Client: The target is the fungal cell wall protein phiA. Its sequence is: MKLTSTAALASLAVAATAAPSTPETFGLVAIRSGDAVQYAGFNAALGSIFAGLPKQNATCEGTDSGFATFYIKDGALYLYGSEETQEIYVDRSGMGQGLIGYTTGDNASGPRNSERTGWSIDENNHLVFDGNSLIACPNSIDSAYSIWASAGVANPGGNKDCVGIAARVEKTENPIACTYSS

My starting design, a 66-residue minibinder, is: MKYWYMIFVKGIPIGEETDTELSVEEIIKKYKDKGYKNIFVIQADSNYTFDDDDNPQKPYTVDDDD

What is the site like?

Consultant: It combines loops, notably those around the target's Met95, Arg112, Ser140 and Gly157, with hydrophobic strand residues such as its Phe50, Leu99 and Trp148. All structures and binding outcomes here are computed predictions, not laboratory measurements.

Client: What does I42V, in the binder's third strand, do?

Consultant: It ranks about level with the start, which remains the working design. Ile42 rests against the target's Met95 and Gln97. Valine, one carbon smaller, keeps only Met95, suggesting that the Gln97 contact adds little.

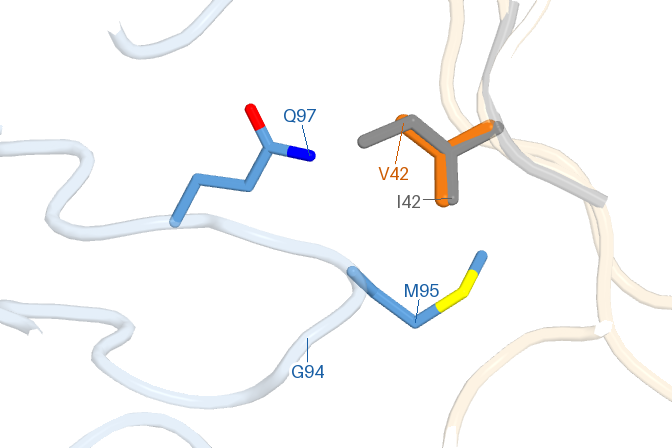
I42V beside target Met95 and Gln97, with the old side chain gray, the new one orange and target residues blue. Here and below, any dashes link polar atoms that lie close in one sampled model; the text follows the consensus of the predictions, so the two can differ.

Client: And the loop substitutions G11H/S46Y?

Consultant: That variant ranks far lower. Gly11 grazes the target's Ser146, Trp148 and Asn159, and Ser46 its Arg112; afterward, the binder cannot be placed reliably. Either new ring might crowd the interface, but their effects cannot be separated.

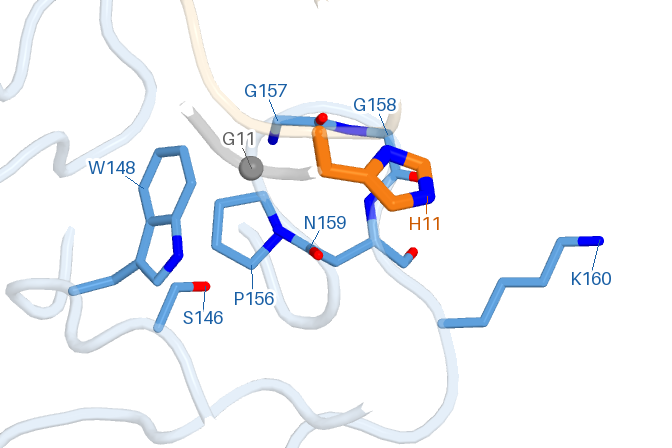
G11H laid onto the earlier design's pose, near target Ser146, Trp148 and Asn159.

Client: How about A44L, in the third strand?

Consultant: It ranks much lower. Ala44 sits against the target's Met95, whereas leucine yields no dependable arrangement. There is probably room only for a small side chain.

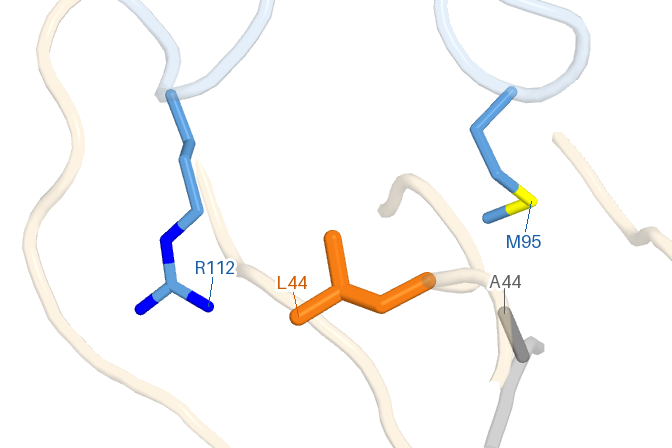
A44L with target Met95 and Arg112.

Client: What happens with F50P, in a binder loop?

Consultant: It ranks higher and becomes the working design. Proline meets the target's Ser93 and Asn113, just as phenylalanine does, so the contacts don't explain the gain. A large aromatic ring seems unnecessary here.

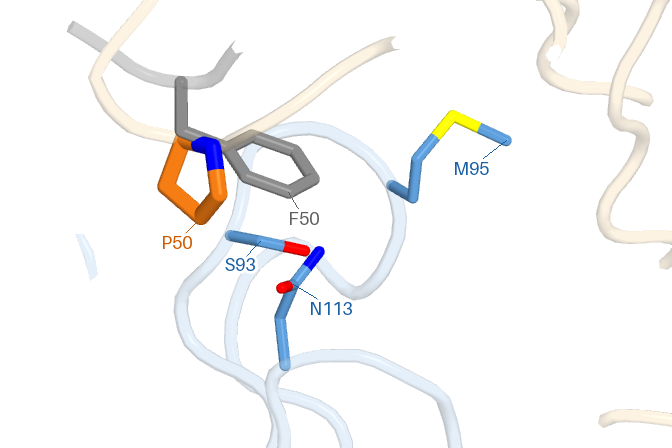
F50P beside target Ser93 and Asn113.

Client: And P13L, in the second strand?

Consultant: This ranks far below the working design. Pro13 lies against the target's Leu99, but leucine only brushes its Leu46 and Ser48 as the binder shifts. Binder Met6 gains target Pro111, while binder Tyr48 loses a hydrogen bond to the target's Gly94 backbone and contact with Met95. The cost may come from that wider rearrangement.

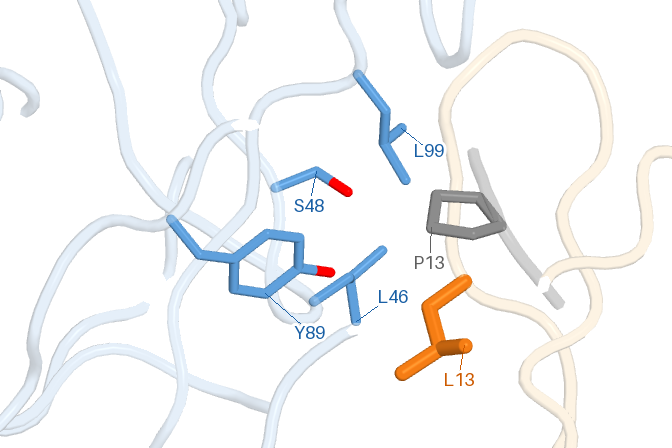
P13L with target Leu46, Ser48 and Leu99.

Client: Where does Y5V, in the first strand, land?

Consultant: Far lower. Tyr5 has only glancing contact with the target's Met95, yet valine leaves the binder's placement uncertain. Perhaps the tyrosine supports the binder's own fold.

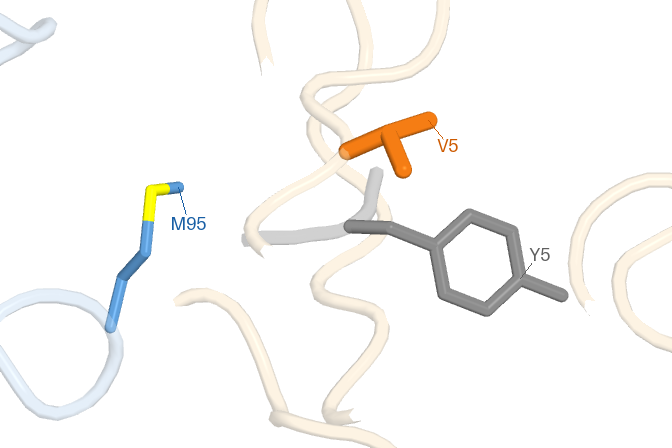
Y5V near target Met95.

Client: What about I42F?

Consultant: The variant ranks much lower. Phenylalanine keeps the target's Met95 but loses Gln97, and binder Lys10 loses target Ile141. Since valine gives up Gln97 harmlessly, the likelier problem is the ring's bulk or the loss of a beta-branched shape.

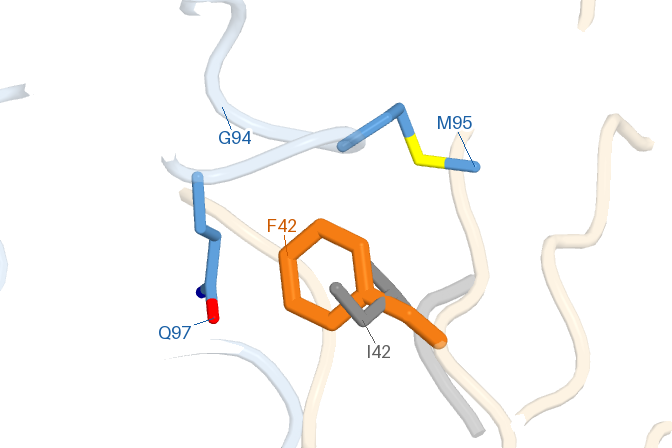
I42F beside target Met95 and Gln97.

Client: And I14V, in the second strand?

Consultant: The ranking is essentially unchanged, so the working design keeps Ile14. Neither side chain touches the target consistently, and both suit a strand, which may explain the tolerance.

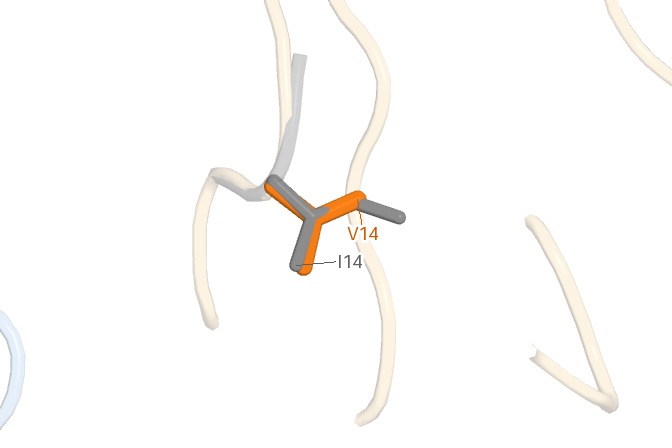
I14V, with no target residue close enough to draw.

Client: How does G11I/F40R fare?

Consultant: It ranks far lower. Phe40, in the third strand, lies on the target's Gly157 and Gly158, where the lack of side chains lets a ring approach the backbone. The variant has no trustworthy placement. Trading that ring for a flexible, charged group could be responsible, as could crowding at binder position 11.

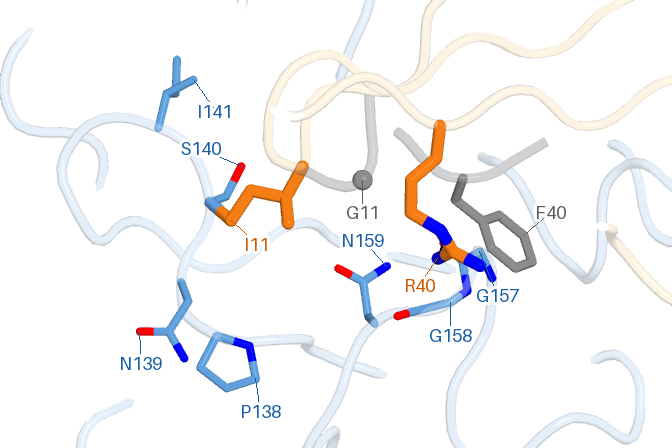
G11I/F40R near target Ser140, Ile141, Gly157 and Gly158.

Client: And E16K/F40L?

Consultant: Also far lower, with no reliable model of the complex. Leucine stays hydrophobic but offers the target's glycines no flat face. Glu16, in the second strand, has no consistent target contact, though reversing its charge could still matter, so neither substitution takes the blame alone.

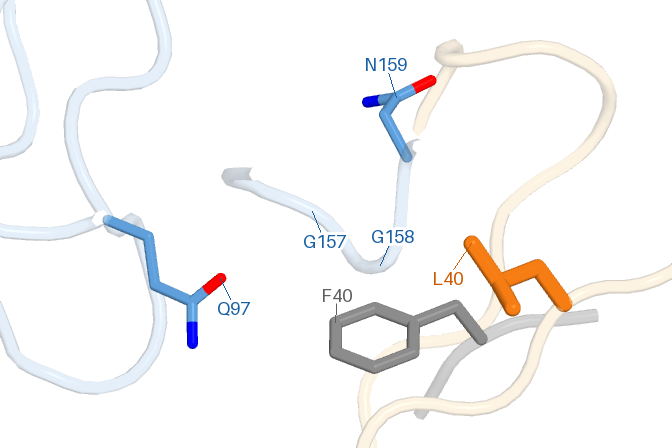
F40L with target Gly157 and Gly158.

Client: What does M6Y do in the first strand?

Consultant: It ranks about the same, and Met6 stays. Tyrosine retains methionine's contact with the target's Met95, adds Gly96 and hydrogen-bonds to Asp91. The new bond may merely repay the cost of taking polar groups out of water.

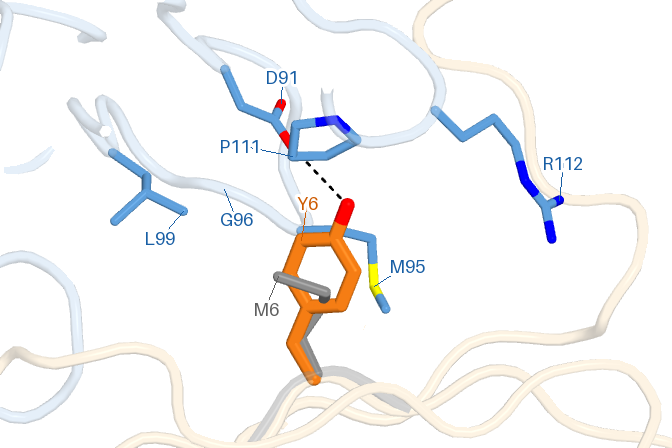
M6Y among target Asp91, Met95 and Gly96.

Client: How about F40E/Q57H?

Consultant: That pair ranks much lower. Glu40 keeps only Gly158 of the target's glycine pair. The binder shifts, and its loop residue 57 leaves target Gly94 and Met95 for Ile135, Val163 and Gly164, hydrogen-bonding to the backbones of Ala154 and Gly164. Other contacts form too, but binder Trp4 loses target Met95, and binder Ser46 its backbone hydrogen bond to target Arg112. The new contacts apparently cannot replace the old.

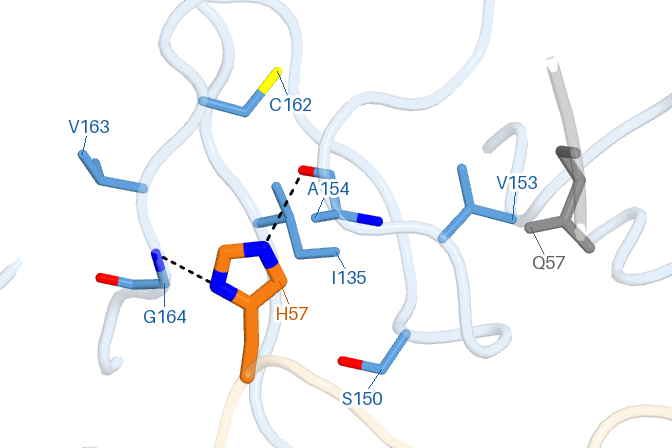
Q57H, with the old binder laid onto the new pose, near target Ile135, Val163 and Gly164.

Client: And Y48F/Q57H, both at loop positions?

Consultant: This one ranks lower. His57 keeps glutamine's contacts with the target's Gly94 and Met95. Phe48, lacking the hydroxyl, loses the hydrogen bond to Gly94 and the Met95 contact, and binder Ser46 loses its bond to target Arg112. That points toward Y48F without isolating it.

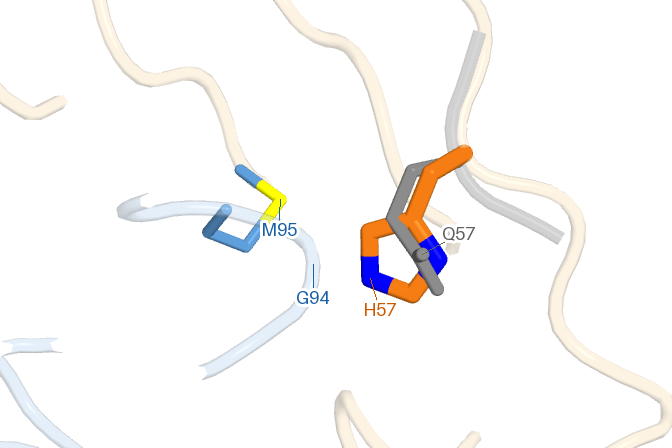
Q57H beside target Gly94 and Met95.

Client: What of M6I/Y48F?

Consultant: It ranks far lower. Both original residues touch the target's Met95, and the variant finds no convincing position. Beyond the missing hydroxyl, branched isoleucine may fit poorly where methionine and tyrosine are accepted, but the two effects are entangled.

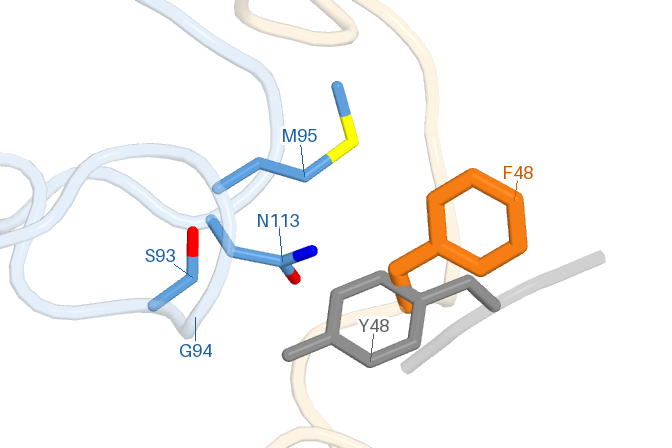
Y48F near target Ser93, Gly94 and Met95.

Client: How does W4Y/P13L, in the first and second strands, compare?

Consultant: It ranks higher, and both substitutions enter the working design. Tyr4 keeps tryptophan's contacts with the target's Met95 and Arg112, and Leu13 now holds proline's place against target Leu99. Binder Met6 gains target Gly96 and Pro111, and binder Glu16 also reaches Pro111. Since P13L alone ranks far lower, the smaller ring at position 4 may let the binder settle so that leucine fits. How W4Y fares alone is unknown.

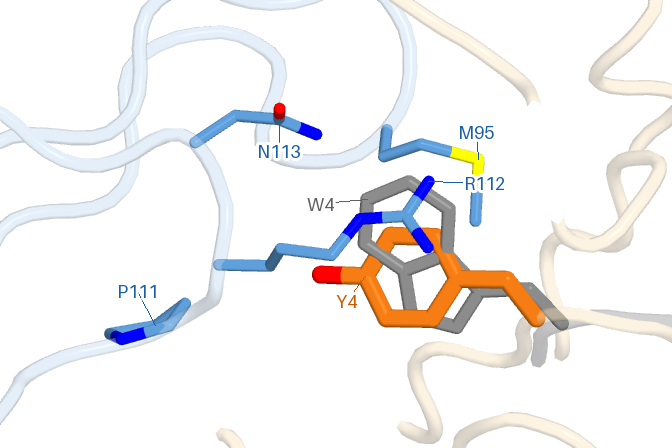
W4Y with target Met95, Pro111 and Arg112.

Client: And the loop substitutions I39Q/P50N?

Consultant: The variant ranks higher and takes over as the working design. Binder position 39 makes no lasting target contact either way. Asn50 keeps the target's Ser93 but drops Asn113, while binder Tyr48 gains Ser93. Polar side chains may suit these loops, though neither substitution can be credited separately.

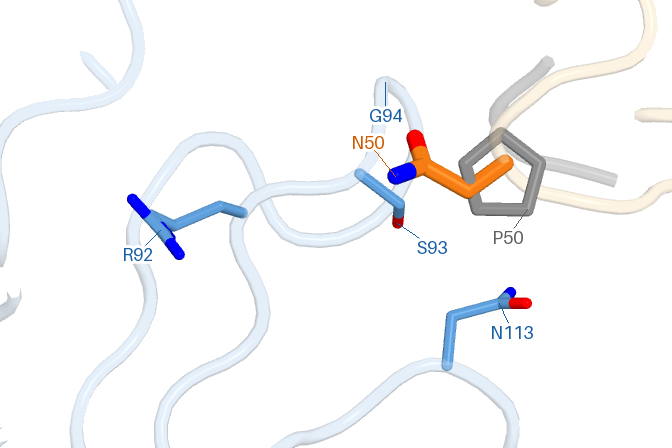
P50N beside target Ser93 and Asn113.

Client: Which design is best overall?

Consultant: The one carrying W4Y/P13L/I39Q/F50N relative to the start. It ranks far higher than the start, with a confidently predicted interface. Its sequence is: MKYYYMIFVKGILIGEETDTELSVEEIIKKYKDKGYKNQFVIQADSNYTNDDDDNPQKPYTVDDDD

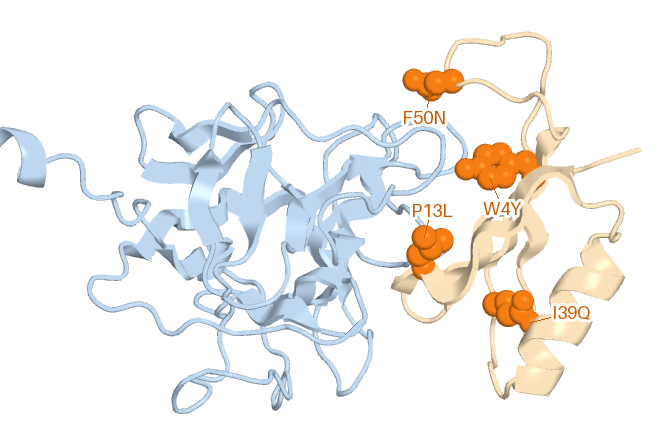
The final complex, with the target pale blue, the binder pale orange and side chains that differ from the start as orange spheres.

Client: So what does this target want from a binder?

Consultant: The predictions favor surrounding the target's Met95 with binder positions 4, 6, 42, 44, 48 and 57. That means an aromatic ring at 4, methionine or tyrosine at 6, isoleucine or valine at 42, small alanine at 44 and, at 48, a tyrosine able to hydrogen-bond to the target's Gly94 backbone. Glutamine remains at 57.

Alongside, hydrophobic binder residues 8, 12 and 13 cover the target's Phe50, Leu99, Ile141 and Trp148, with leucine at 13 favored only together with Tyr4. Binder Phe40 lies on the target's glycine pair, and the backbones of binder Lys10 and Ser46 hydrogen-bond to target Ser140 and Arg112, respectively.

The predictions disfavor extra bulk at binder positions 42 and 44, and valine at 5. Replacing the binder's Gly11, Phe40 or Tyr48 also looks risky, though that evidence comes only from paired substitutions.